Side-chain substitutions in a minibinder against deoxyribose-phosphate aldolase

The target is deoxyribose-phosphate aldolase, with the sequence MNYAKYIDHTLLKPESTRAQIDKIIEEAKEYHFKSVCVNPTHVAYSAEKLADSDVLVCTVIGFPLGASTSDVKACETKDAIAKGADEIDMVINIGALKDGRYDDVQADIEAVVEASGDKTVKVIIETVLLTDEEKVKACELSKAAGADFVKTSTGFAGGGATPEDVKLMKDTVGDALEVKASGGVRNLADFQAMLDAGATRVGASAGVQIMQGLEADTDY

The starting minibinder is QPWDVSTLTDDQLLRQIRRIADRLLRAAQATSPRAAARAGSGTPRDRERDERRLRVLLAEYARRQ

All structures and binding changes here are a computational model's predictions, not measurements.

The first variant is Q16->R. In helix 1 of the binder, Q16 hydrogen bonds to the backbone of target A144. Predicted binding is essentially unchanged. Arginine keeps that bond and adds a salt bridge to target E110 and contacts with A145 and G146, perhaps offset by the cost of immobilizing a long side chain. The starting design remains the template.

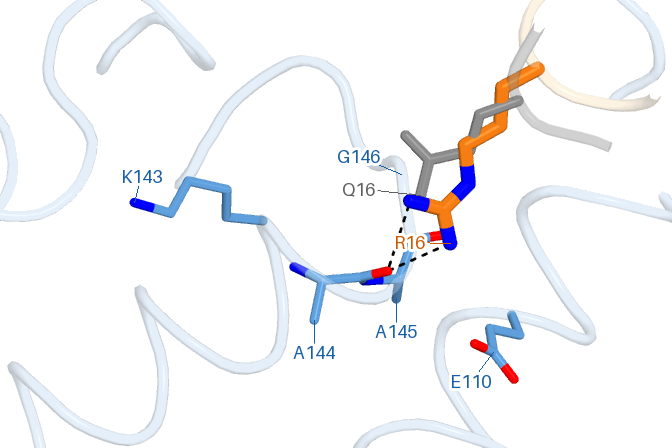
Q16->R beside target E110 and K143 to G146, with the old side chain gray, the new one orange and target residues blue. Dashes in these pictures mark polar contacts in a single prediction; the text follows the consensus of the predictions, so the two can differ.

In W3->E + R19->H + A37->F + G40->F, the original W3 packs against target K143 and A176, while R19 pairs with target D148 and bonds to the backbone of G117, K119 and G146. A37 rests on target D54, and G40 grazes D118 and T120. The combination is predicted to destabilize the complex greatly. F37 gains packing, but E3 and F40 have no lasting partners, and H19 loses the salt bridge and the bonds to K119 and G146. Histidine probably lacks the reach and charge for this site, though the blame cannot be divided.

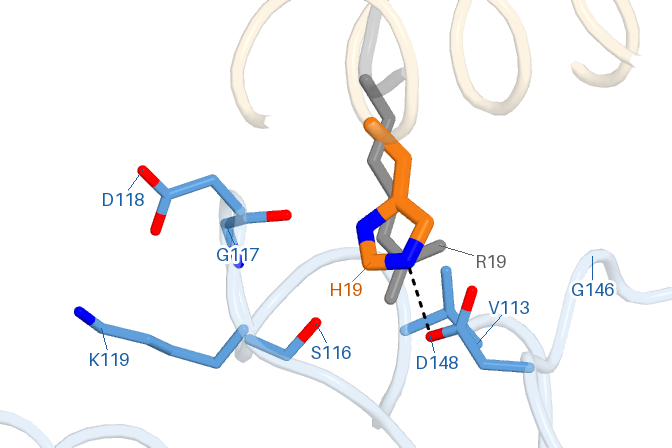
R19->H with target V113, S116 to K119, G146 and D148.

D22->S replaces a helix 1 aspartate at the fringe of target D118. This variant is expected to be a stronger binder. Serine packs against D118 and hydrogen bonds to it, so the likely gain is a hydrogen bond donor where two negative charges had been neighbors. It becomes the template.

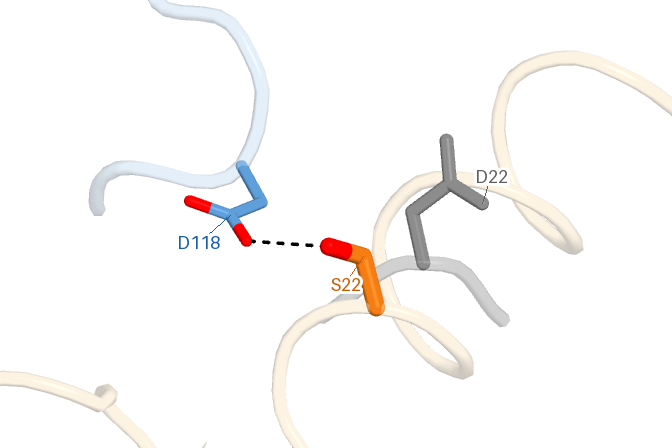
D22->S next to target D118.

Next comes W3->S + R23->Y + R26->Y + A37->L. W3 and A37 lie against target A176 and D54, and in helix 1, R23 and R26 form salt bridges with target D148 and D118. The modelled interaction gets much weaker. No reliable binding arrangement emerges, plausibly because tyrosines cannot supply the charge these aspartates attract.

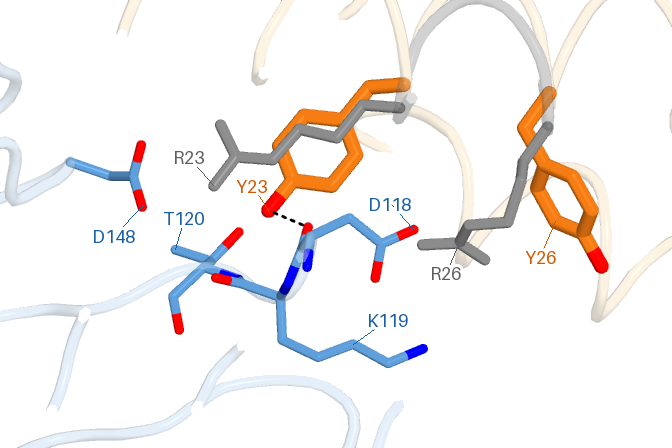
R23->Y + R26->Y near target D118, K119, T120 and D148.

R34->N + R38->H + R49->E + R53->I alters helices 2 and 3. R34 bonds to the backbone of target L50, S53 and V55, and R53 to that of A176, while R38 and R49 pair with target D86 and E178. These substitutions are expected to hurt badly. N34 and H38 find other hydrogen bonds, but both salt bridges vanish, E49 only brushes target D175, and I53 has no stable contact. Withdrawing so much positive charge from an acidic surface is a likely cause.

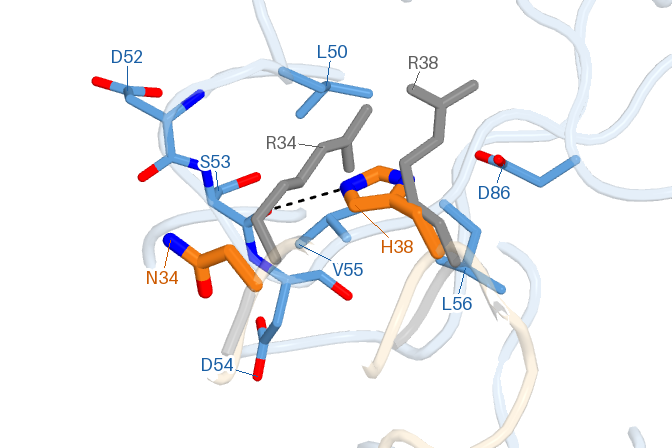
R38->H + R34->N with target L50, D52 to L56 and D86.

In W3->I + S22->G + A35->E + R45->E, the template's W3 touches target A176 and S22 bonds to D118. A35 has no regular partner, and R45 skims target Y6 and T200. The variant is expected to be a far weaker binder. I3 still reaches A176, but G22 loses the hydrogen bond and neither glutamate engages the target. Glycine may also loosen helix 1, and the added negative charge probably suits this surface poorly.

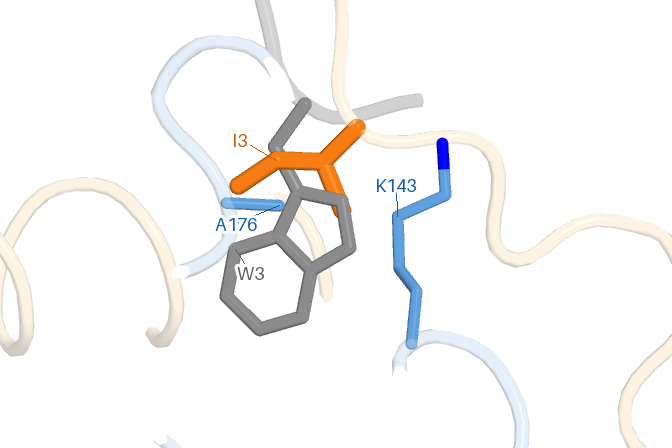
W3->I beside target K143 and A176.

W3->F changes only the ring that the binder's N-terminal loop lays on target A176. It is predicted to destabilize the complex. Phenylalanine packs against both K143 and A176, yet the backbone hydrogen bond between binder Q1 and target D175 disappears. The larger indole may position the loop better.

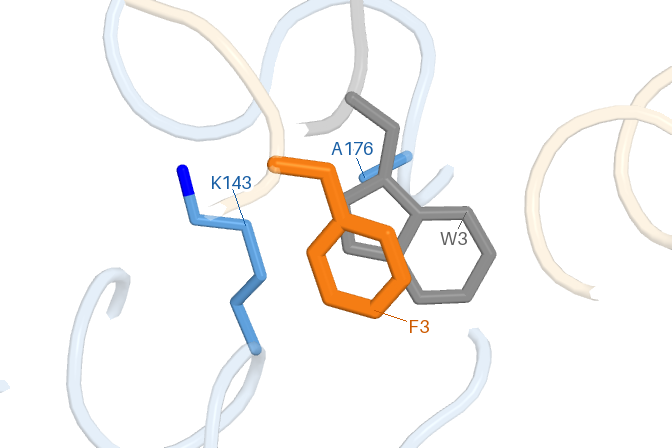
W3->F beside target K143 and A176.

T7->D affects a loop residue with no persistent target contact. The modelled interaction holds steady. Aspartate also stays clear of the target, which probably explains the tolerance, and the template keeps T7.

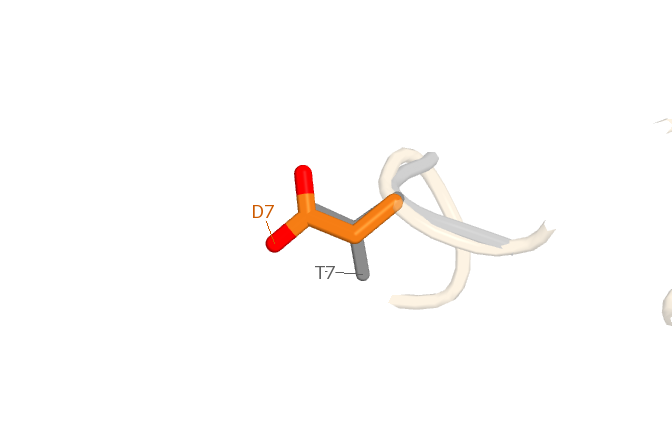
T7->D, with no target residue near enough to show.

R15->E reverses a charge in helix 1, where the arginine lightly touches target E110 and E114. The substitution is expected to hurt. E15 makes no lasting contact and is presumably repelled by those glutamates, suggesting that charge matters even at the edge of an interface.

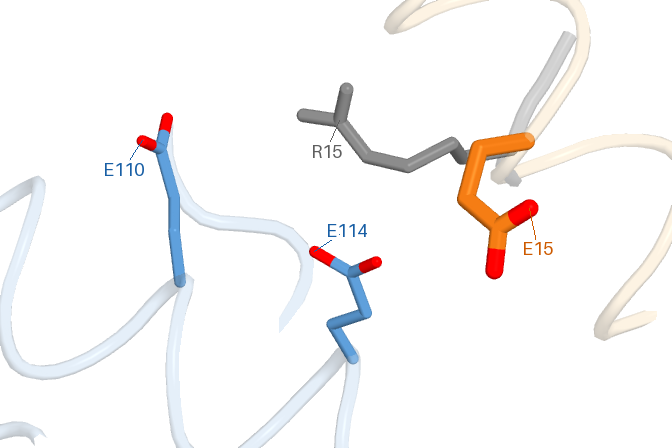
R15->E near target E110 and E114.

With R53->V, the residue replaced is a helix 3 arginine bonded to the backbone of target A176. The modelled interaction gets weaker. Valine no longer engages the target, as one might expect of a short side chain with no hydrogen bond donor.

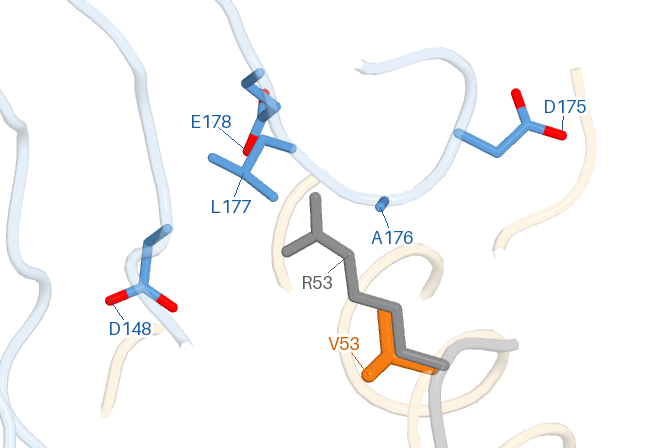
R53->V with target D148 and D175 to E178.

L8->Y + S22->A + P33->D + R49->E changes two residues, L8 and P33, that just reach target A144 and D54, along with the S22 bond to D118 and the R49 salt bridge to E178. The result is expected to be a weaker binder. Y8 packs on A144 and bonds to the K143 backbone, but A22 retains only packing, D33 has no partner, and E49 scarcely meets E178. The lost polar interactions seem to outweigh the tyrosine's gains.

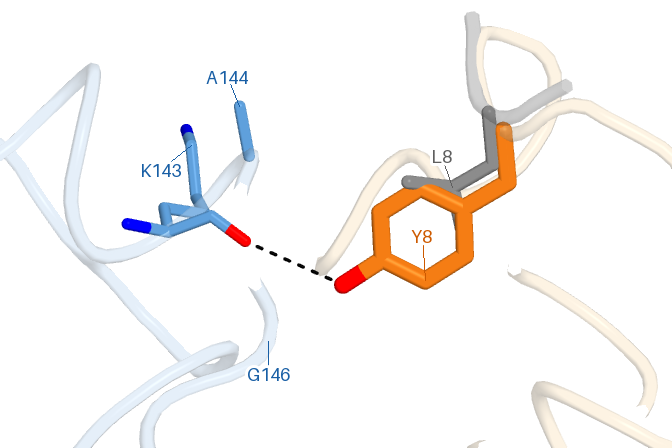
L8->Y beside target K143, A144 and G146.

T7->D + S32->T + A36->L + D50->H involves two loop positions and one each in helices 2 and 3, none in steady contact with the target. The set is predicted to stabilize the complex. The new residues make no steady contacts either, although binder R19 gains a hydrogen bond to target S116 and R49 a salt bridge to D175. Removing D50, which lay near target D148 in the starting design, may ease repulsion, but no single substitution can be credited, and T7->D alone was neutral. This variant is the new template.

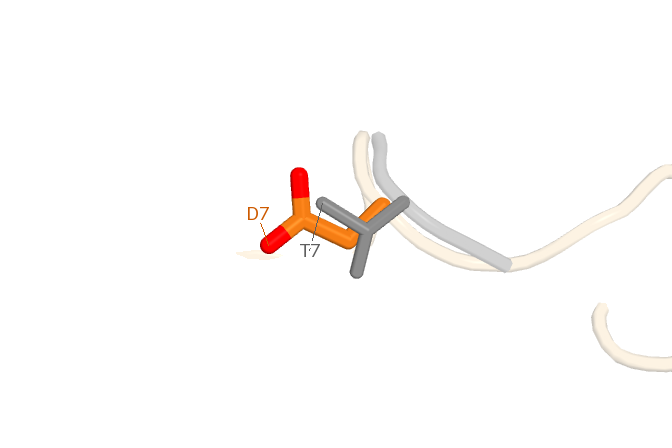
T7->D, without any target residue in drawing range.

In Q1->N + R23->E + A37->M + R53->L, the original Q1 shares a backbone hydrogen bond with target D175, and R23 contacts D118 and pairs with D148. A37 lies on target D54, and R53 bonds to the backbone of D175 and A176. The predicted destabilization is severe. The model cannot place this binder with confidence. A glutamate facing two aspartates is a plausible cause, compounded by the loss of R53.

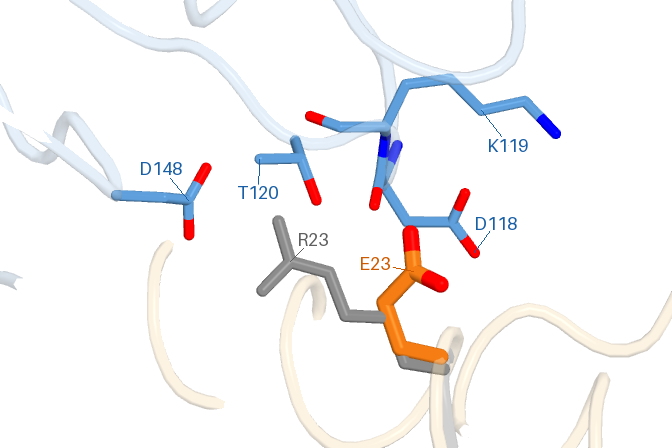
R23->E overlaid on the template's pose, with target D118, K119, T120 and D148.

R38->Q replaces a helix 2 arginine that pairs with target D86 but also lies near the positive K119. Binding is expected to stay about the same. Glutamine hydrogen bonds to D86 and packs against target L56, while binder R34 picks up a salt bridge to D86, which may compensate. The template retains R38.

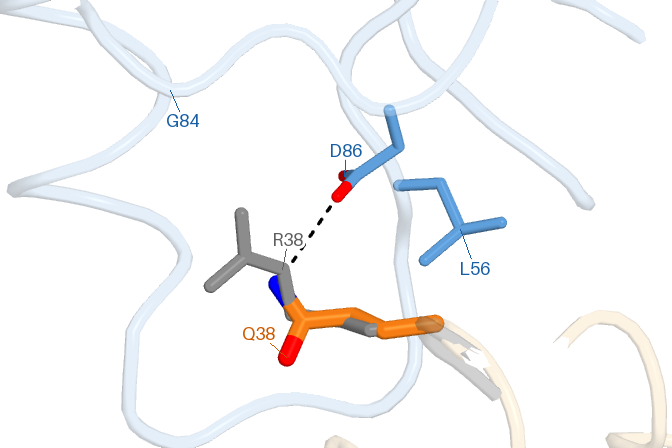
R38->Q with target L56, G84 and D86.

W3->Y + R15->G + R45->V + R52->L alters the packing of W3 on target D175 and A176, the R15 bond to the A145 backbone, and the salt bridges from R45 to E178 and R52 to D175. The modelled interaction weakens sharply. The binder shifts on the target, with Y3 still touching A176 but G15, V45 and L52 all disengaged. The arginines probably helped hold it in register.

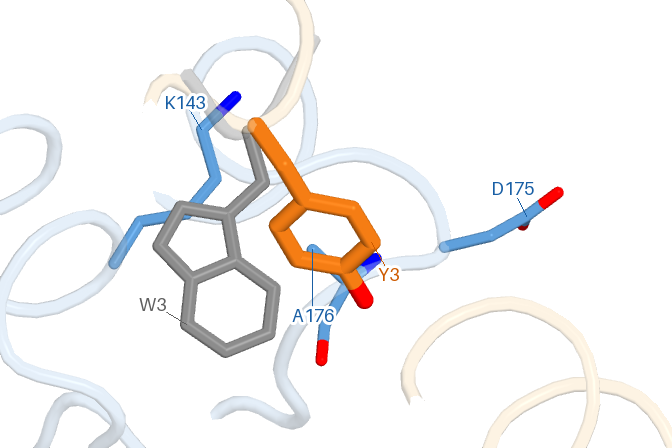
W3->Y with target K143, D175 and A176, the old binder overlaid on the new pose.

D46->E lengthens a helix 3 side chain that forms a salt bridge with target K34. It is expected neither to help nor to hurt appreciably. Glutamate keeps the bridge, so either length appears to serve, and D46 stays in the template.

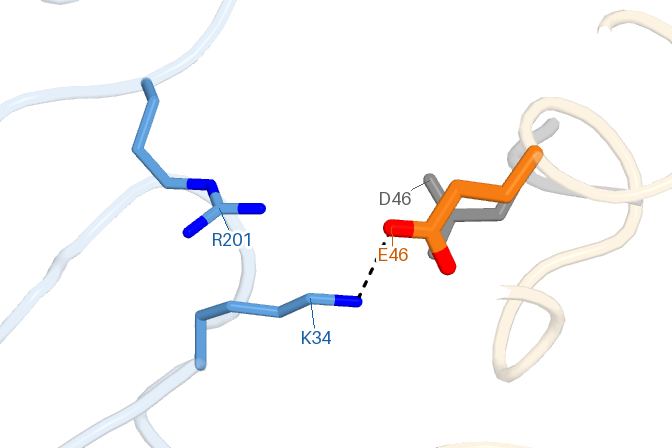
D46->E near target K34 and R201.

In R23->W + R34->V + T43->V + R53->Q, the three arginines bond to the target backbone at D118, at L50, S53 and V55, and at D175 and A176, respectively. R23 also pairs with target D148, and the loop residue T43 packs against K5. The variant is expected to be a much weaker binder. Its placement is uncertain, perhaps because all three helices lose an anchor at once.

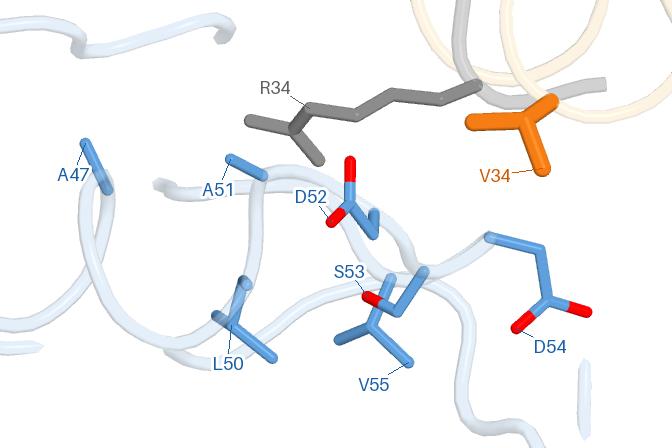
R34->V with target A47 and L50 to V55.

R23->L + R34->M + R38->N + R49->W again replaces R23 and R34, with their bonds around target D118 and S53, and adds R38, paired with target D86, and R49, paired with D175 and E178. It is predicted to destabilize the complex heavily. No dependable pose is found, suggesting that uncharged side chains, even bulky ones, cannot stand in for this polar network.

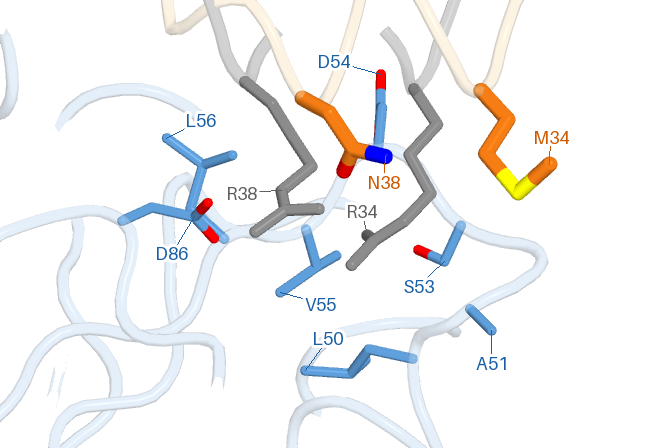
R34->M + R38->N overlaid on the template's pose, with target L50, A51, S53 to L56 and D86.

The best design carries T7->D + D22->S + S32->T + A36->L + D50->H. It has a confidently modelled interface and is expected to be a much stronger binder than the starting design. Its sequence is QPWDVSDLTDDQLLRQIRRIASRLLRAAQATTPRALARAGSGTPRDRERHERRLRVLLAEYARRQ

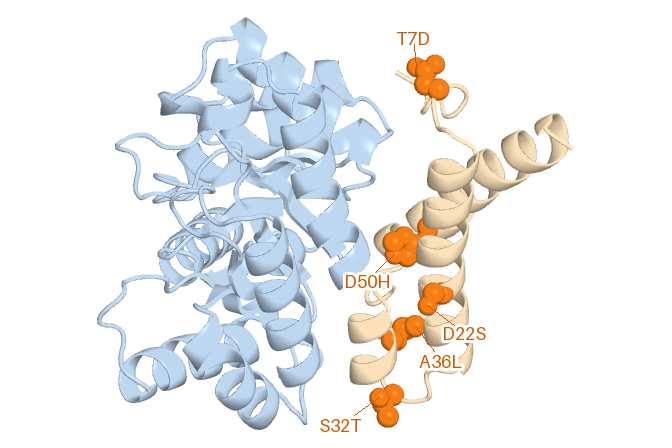
The final complex, with the target pale blue, the binder pale orange and side chains changed from the start as orange spheres.

The predictions favor a binder that presents arginines to this target's carboxylates and exposed backbone. On helix 1, R19, R23 and R26 engage the region of target D118 and D148, with a small hydrogen bond donor, serine, at position 22. R34 holds the target backbone around S53, and R45, R49, R52 and R53 meet the stretch from D175 to E178. Single substitutions support R15, S22, R53 and tryptophan over phenylalanine at position 3, whereas the case for the other arginines rests on contacts and combined changes.

There is some latitude: position 16 accepts glutamine or arginine, as does position 38, and either acidic residue at 46 pairs with target K34. The predictions argue against acidic side chains at 15 and 22, near the target's own negative charges, and against trading several anchoring arginines for hydrophobic or aromatic residues.